# Fitting a nanobody to a bacterial DNA-binding protein

A small alanine lies exposed on a helix of the target, a DNA-binding protein from Xanthomonadaceae. Around it is a nonpolar patch, with mostly basic residues further along the helix and a methionine-bearing loop alongside. What should a nanobody offer such a surface?

Target sequence: MQQPAPGLDLNRKVRAAFIAQGTTLKGWCRDNDIRFSNARECLIGSRNGPKSQALRARIIKASGMRAAA

Starting nanobody: EVQLVESGGGLVRAGGSLRLSCAASLRTSDYEIYAWGWFRQDPGKEREFVAAIIWEEGDTRYPDSVKGRFTISKDNARNAVYLQMNNLKPEDTAVYYCAVVVSSTSSGALYLYWGQGTQVTVSS

A model of the two together, with the target as the first chain:
Amino acid sequence: MQQPAPGLDLNRKVRAAFIAQGTTLKGWCRDNDIRFSNARECLIGSRNGPKSQALRARIIKASGMRAAA
Amino acid sequence: EVQLVESGGGLVRAGGSLRLSCAASLRTSDYEIYAWGWFRQDPGKEREFVAAIIWEEGDTRYPDSVKGRFTISKDNARNAVYLQMNNLKPEDTAVYYCAVVVSSTSSGALYLYWGQGTQVTVSS
Repeated sequence: MQQPAPGLDLNRKVRAAFIAQGTTLKGWCRDNDIRFSNARECLIGSRNGPKSQALRARIIKASGMRAAA
Repeated sequence: EVQLVESGGGLVRAGGSLRLSCAASLRTSDYEIYAWGWFRQDPGKEREFVAAIIWEEGDTRYPDSVKGRFTISKDNARNAVYLQMNNLKPEDTAVYYCAVVVSSTSSGALYLYWGQGTQVTVSS
């Protein structure tokens, strides 16, 4: 199973997915007690340790994007 | 600029079906489509999320209130999105709006555009 690559494109896709559902990544972060800057850095890939990888996967799942099979 | 044109609304009896359509006009040199949504609104209430389709993978999302009855789909060649609404109920009565989330190709900024709305009325 391939994970979506971190980067600016992943960040835009995830944010767009939340917006299309009537919310925002920032709103989701607030509701889940997650610092928005940490979420953004995980998605872009400027943070990529084990906790950041887990957070990235969690955010992708919450946004409704499927990981590639 | 991005313009959305909705169609397909109307009056239908409970248990019936309608198919809404929404076409976007945009310059692909200026914008890339990232996601589509359908929302609905009664007067004096907030817009309610109804369906979304995420452009690249075509993944779909629905709230429980419409899951199994409504289906969102897209036609990339026409820059269009559709909402098939089956087994309609009086509580589905609302103005339905399509929405598109685009990215500017020059800046990467995201923008949300709305259609003008189309009335769906479900009589018992």

The alanine is target Ala20. Numbering runs sequentially along each chain and follows no antibody scheme. All structures and all effects on binding here are computed, not measured. Each variant is built on the best design so far and compared with it.

## The helix face and its rim

Binder Tyr34 lies in CDR1, the first binding loop. What does Y34E do?

Result: Predicted binding is much weaker. The tyrosine hydrogen-bonds to target Asp9 and rests against Arg12, Lys13 and Ala16. Glutamate forms a salt bridge with Arg12 but loses Asp9 and Lys13, while binder Ile54 loses target Gly64. The new charge pair probably cannot replace the ring's broad, uncharged surface.

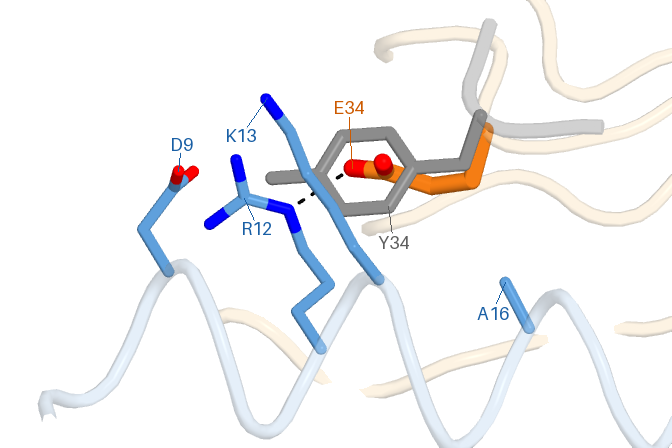
Y34E beside target Asp9, Arg12, Lys13 and Ala16, with the old side chain gray, the new one orange and target residues blue. Each close-up shows one of several predicted models, with close polar atoms joined by dashes; the text counts only contacts that most of the models share.

How does R61W, in the binder's CDR2, fare?

Result: It comes out far behind in the prediction. Arginine lies along target Gln21 and Gly64 and hydrogen-bonds to the backbone of Ala62. The tryptophan variant cannot be placed reliably, but a rigid ring may be unable to reach that backbone as a flexible arginine does.

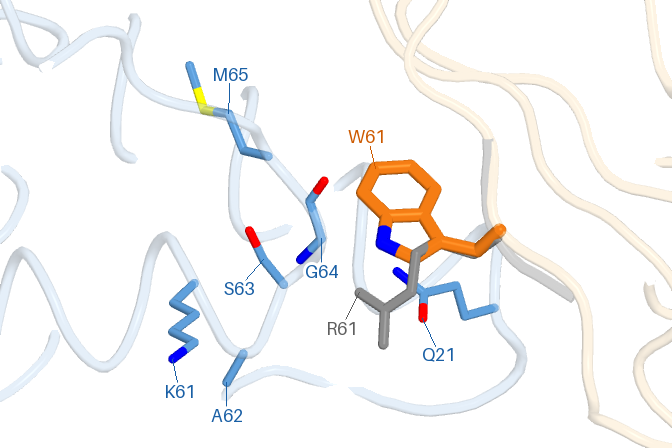
R61W with target Gln21, Lys61, Ala62 and Gly64.

What about V101W, in the binder's CDR3?

Result: Predicted affinity is much lower. Valine nestles against target Ala16, Ile19 and Ala20, whereas the variant has no dependable arrangement. Alanines let a partner approach closely, so there is probably too little room for tryptophan.

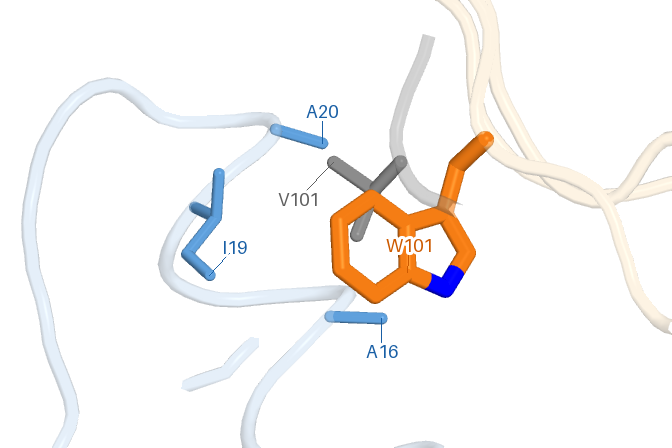
V101W with target Ala16, Ile19 and Ala20.

Suppose CDR1 takes A35L and G37A together. What follows?

Result: This variant is much less likely to bind, by the model. Binder Ala35 only grazes target Ala16 and Ala20, and binder Gly37 just brushes Ala20. Where the replacements sit is uncertain. Added bulk may crowd the helix or disturb the nanobody's fold, and neither edit can be blamed alone.

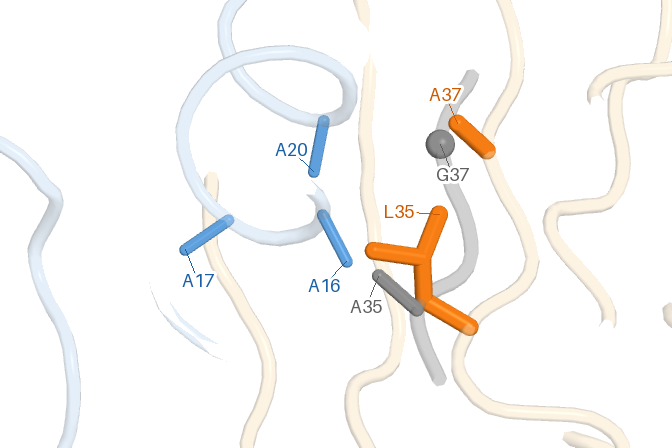
A35L and G37A with target Ala16, Ala17 and Ala20.

What happens with I54E, in CDR2?

Result: The modelled interaction gets much weaker. Binder Ile54 touches target Ala17, Gly64 and Met65, and no trustworthy structure emerges with glutamate. That largely nonpolar patch likely offers little to repay a carboxylate for shedding its water.

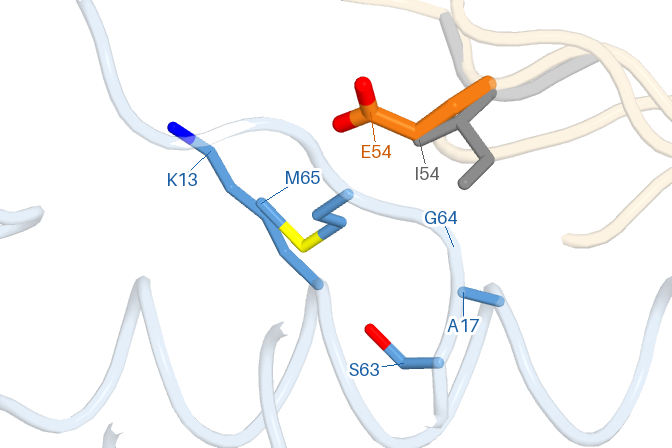
I54E laid onto the earlier pose, with target Ala17, Gly64 and Met65.

And what does L110V do in CDR3?

Result: Predicted binding is weaker. Binder Leu110 reaches target Arg15 and Ala16, while valine contacts only Arg12. Both side chains are hydrophobic, which suggests that leucine's extra reach matters.

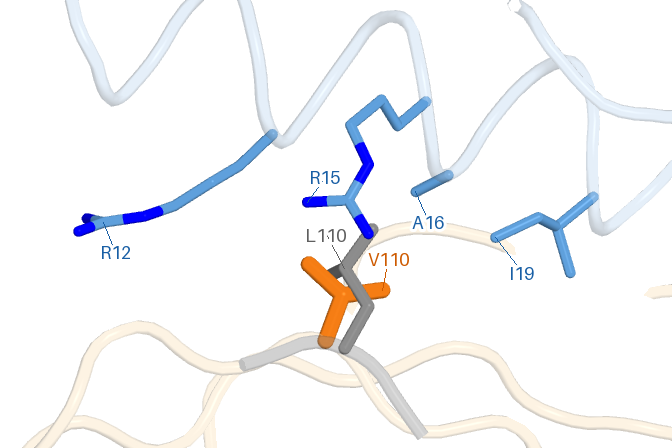
L110V with target Arg12, Arg15, Ala16 and Ile19.

## CDR2 and the methionine loop

How do A52L and D59N fare together in CDR2?

Result: The pair comes out far behind in the prediction. Binder Ala52 sits against target Ala20, and binder Asp59 holds target Arg66 through packing, a salt bridge and a hydrogen bond to its backbone. The variant's contacts are unresolved. Leucine may crowd the helix and asparagine removes a charge, but their effects cannot be separated.

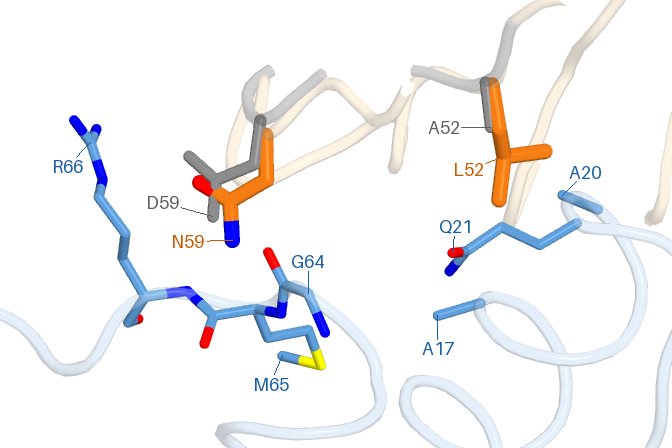
A52L and D59N laid onto the earlier pose, with target Ala20 and Arg66.

What does D59Y do in the same loop?

Result: Predicted affinity is higher, and this becomes the best design so far. Tyrosine gives up the salt bridge to target Arg66, but spreads over Gly64, Met65 and Arg66 and hydrogen-bonds to the Met65 backbone. Binder Trp55 gains contact with target Ala17 and a hydrogen bond to the Lys13 backbone, while binder Ile54 trades target Gly64 for Gln21. Covering the loop with a ring seems worth more than an exposed charge pair.

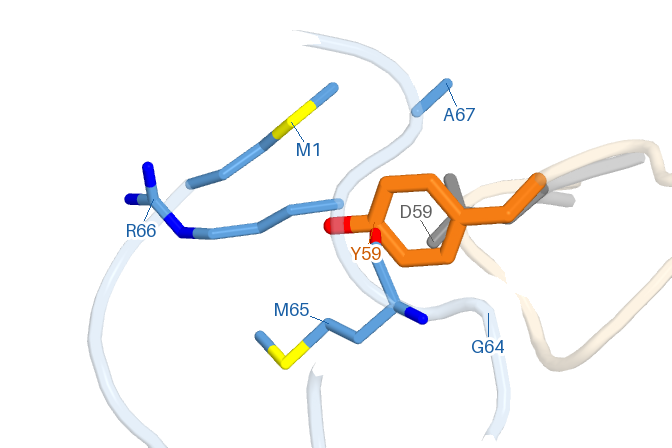
D59Y with target Gly64, Met65, Arg66 and Ala67.

With D59Y carried forward, what comes of I54T and W55Y in CDR2?

Result: The modelled interaction gets stronger, and both edits join the best design so far. Binder Ile54 contacts target Ala17 and Gln21, whereas threonine meets Met65. Binder Trp55 lies against target Lys13, Val14, Ala17 and Met65, yet tyrosine keeps no steady contact and loses the backbone hydrogen bond.

Meanwhile, binder Glu56 regains a salt bridge to target Lys13 that is present in the starting design, and binder Glu57 forms another. The smaller side chains may let CDR2 settle with its acids facing the lysine, though neither edit earns the credit alone.

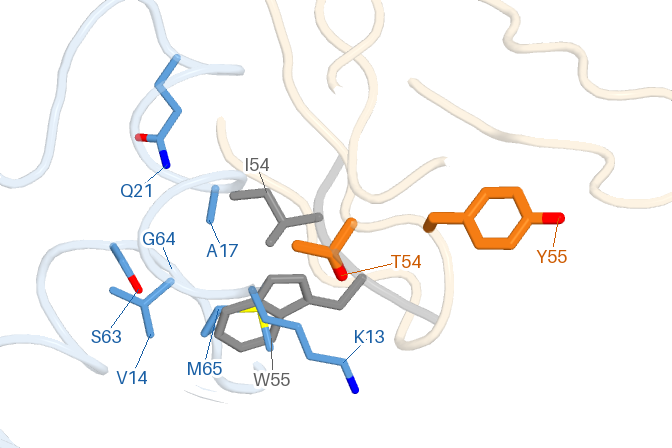
I54T and W55Y with target Lys13, Val14, Ala17, Gln21 and Met65.

What if CDR2 now takes T54I and R61S?

Result: Predicted binding is much weaker. Binder position 54 shifts from target Met65 to Ala17. Binder Ser61 hydrogen-bonds to target Gln21, but lacks arginine's contact with Gly64 and its bonds to the Lys61 and Ala62 backbones. Binder Glu57 also loses target Lys13 and Met65. Either the shorter reach of serine or a rearranged loop could be responsible, or both.

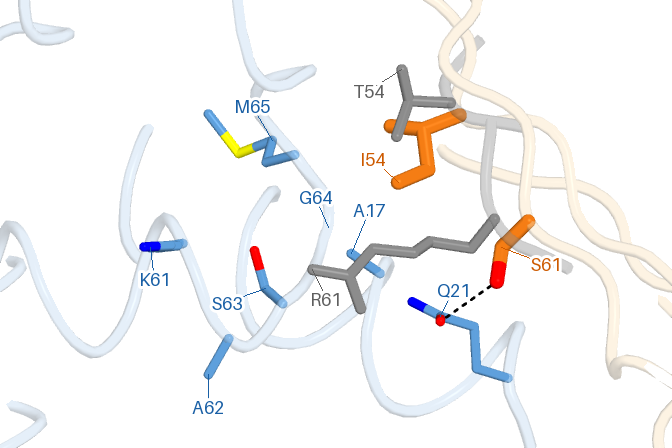
T54I and R61S with target Ala17, Gln21, Lys61, Ala62 and Met65.

## The basic patch

Binder Ser103 belongs to CDR3. How does S103E fare?

Result: The variant is much less likely to bind, by the model. Serine rests against target Arg12, and the glutamate variant cannot be positioned with confidence. An acid beside arginine looks attractive, so the contacts do not explain this outcome. The space may simply suit a small residue.

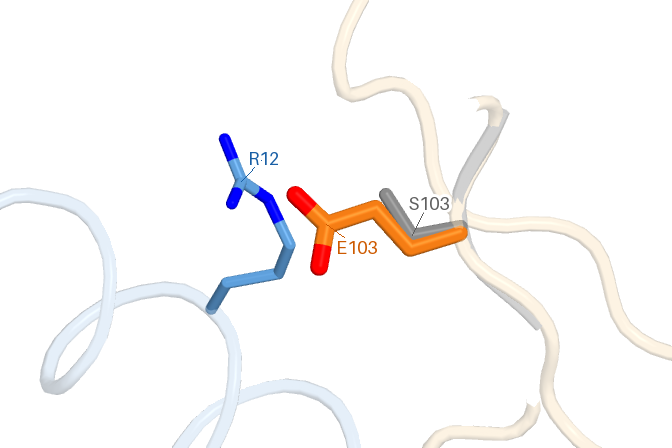
S103E laid onto the earlier pose, with target Arg12.

What is the effect of E57R, in CDR2?

Result: Predicted affinity is far lower. Binder Glu57 touches target Met65 and forms a salt bridge with Lys13. Arginine's placement is unknown, but reversing the charge plausibly turns attraction to the lysine into repulsion.

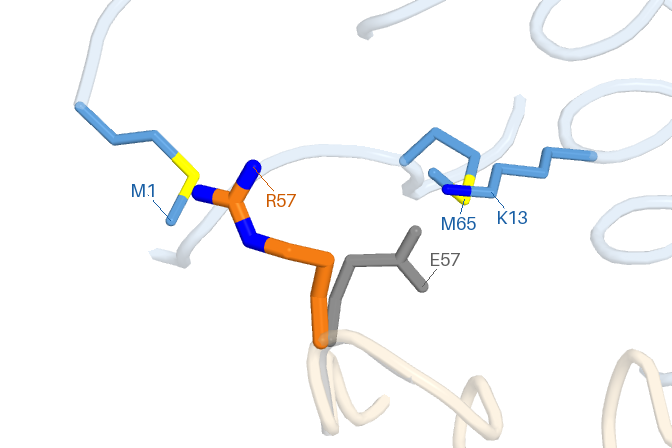
E57R laid onto the earlier pose, with target Lys13 and Met65.

## Along the helix and across to the loop

What does L112I do in CDR3?

Result: It comes out far behind in the prediction. Leucine and isoleucine both contact target Ile19, and binder Tyr34 loses its hydrogen bond to target Asp9. These small differences do not explain so large a drop. Branching nearer the backbone might alter how CDR3 sits.

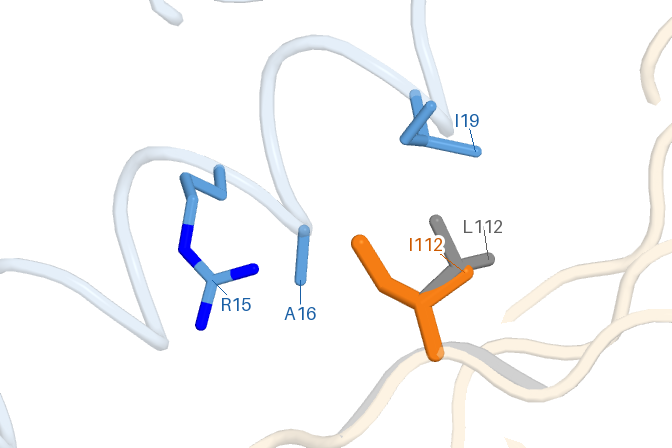
L112I with target Arg15, Ala16 and Ile19, the old binder laid onto the new pose.

How about A35G, in CDR1?

Result: The modelled interaction gets much weaker. Binder Ala35 makes only glancing contact with target Ala16 and Ala20, and the glycine variant yields no reliable structure. Alanine may support the binder's local shape, which flexible glycine could loosen and the earlier leucine could crowd.

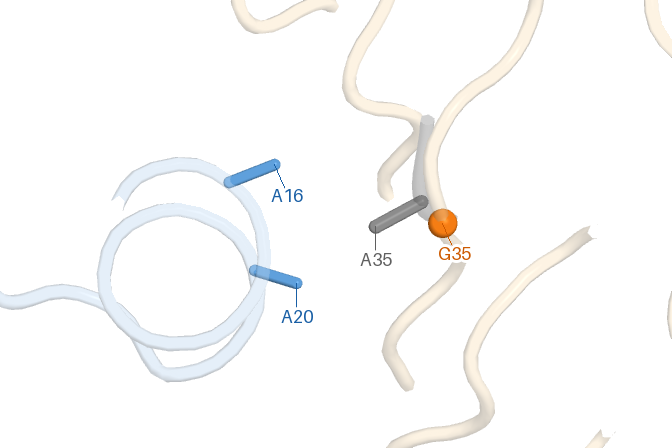
A35G with target Ala16 and Ala20.

Next door in CDR1, what happens with Y34M?

Result: Predicted binding is about the same, and the best design so far keeps tyrosine. Binder Tyr34 now hydrogen-bonds to target Asp9 and Arg12. Methionine makes neither bond but preserves the packing against Arg12, Lys13 and Ala16, suggesting that packing is this position's main contribution.

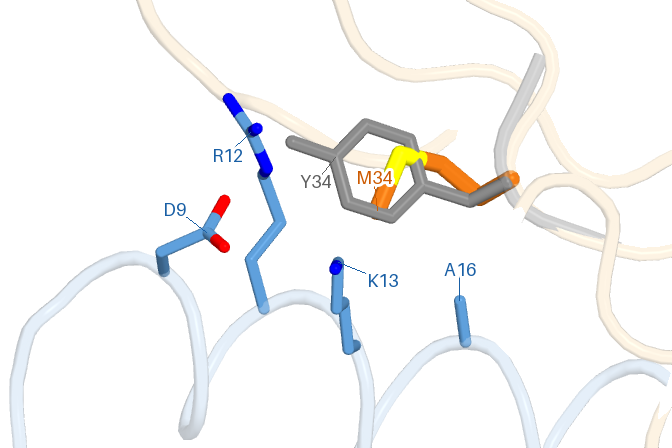
Y34M with target Asp9, Arg12, Lys13 and Ala16.

What does G108K bring to CDR3?

Result: Predicted affinity is essentially unchanged, and the edit is not carried forward. The backbone of binder Gly108 hydrogen-bonds to target Arg12, which lysine only skims. Binder Tyr34 also loses its bond to target Asp9. Both bonds appear dispensable, perhaps because water can replace them.

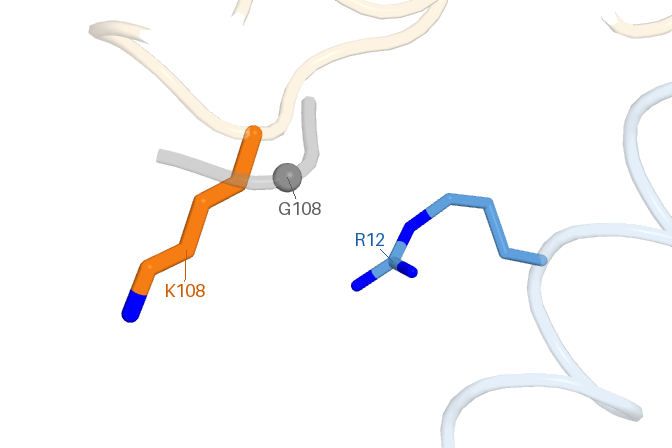
G108K with target Arg12.

With the CDR2 edits in place, how does Y34E fare in CDR1?

Result: It is again much less likely to bind, by the model. Tyrosine covers target Arg12, Lys13 and Ala16, and this time the glutamate variant has no credible placement. Since methionine is tolerated, the likely need is a sizeable uncharged side chain against the alanine and the hydrocarbon stems of the basic residues.

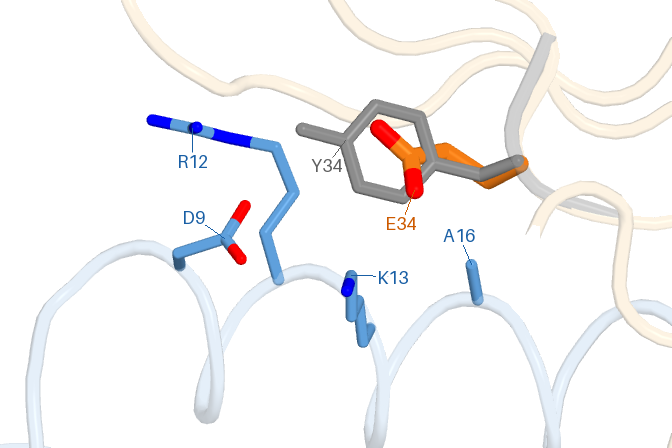
Y34E laid onto the earlier pose, with target Asp9, Arg12, Lys13 and Ala16.

What follows from Y59G in CDR2 together with L112E in CDR3?

Result: Predicted binding is far weaker. Binder Tyr59 lies over target Met65, Arg66 and Ala67, and binder Leu112 meets target Ile19. The new contacts are uncertain. Removing the ring and placing a charge beside isoleucine could each be costly, and this variant cannot tell them apart.

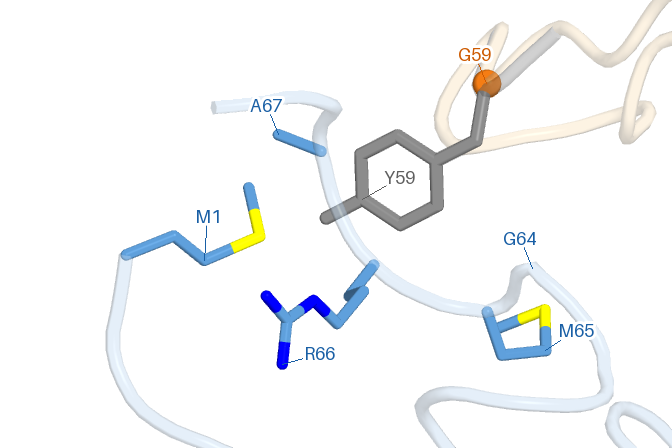
Y59G laid onto the earlier pose, with target Met65, Arg66 and Ala67.

## The whole interface

The best design overall carries I54T, W55Y and D59Y. It comes out far ahead of the starting nanobody in the prediction, and its interface is modelled with confidence.

Final nanobody: EVQLVESGGGLVRAGGSLRLSCAASLRTSDYEIYAWGWFRQDPGKEREFVAAITYEEGYTRYPDSVKGRFTISKDNARNAVYLQMNNLKPEDTAVYYCAVVVSSTSSGALYLYWGQGTQVTVSS

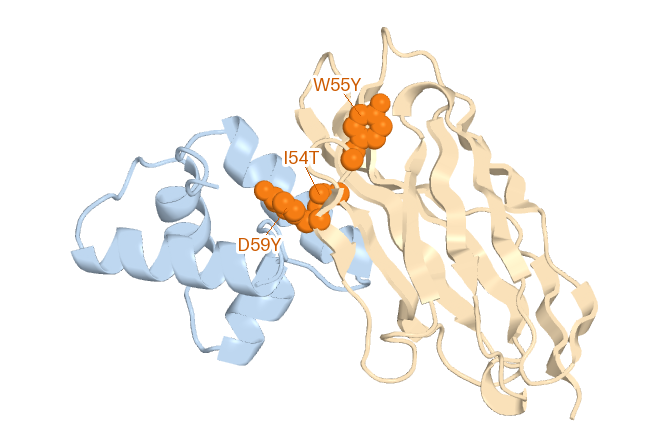
The final complex, with the target pale blue, the binder pale orange and the side chains that differ from the start as orange spheres.

So what does this target want? Along its helix, the predictions favor a close nonpolar fit. Binder Val101, Leu110 and Leu112 cover the patch formed by target Ala16, Ile19 and Ala20, with small residues at binder positions 35, 37 and 52. Binder framework residues Phe39 and Phe49 sit around target Gln21, though no variant tests them.

At the basic patch, the predictions favor tyrosine or methionine at binder position 34, and acids at 56 and 57 facing target Lys13. Toward the methionine loop, they favor an aromatic ring at binder position 59, the binder's Thr54 and Tyr55 as a pair, and the long hydrogen-bonding reach of binder Arg61.

They disfavor extra bulk opposite the target's alanines, glycine at binder position 35, shortening or rebranching the leucines at 110 and 112, and arginine at 57. They also disfavor glutamate at binder positions 34, 54 and 103. Even on a basic surface, an acid is expected to help only where it fits.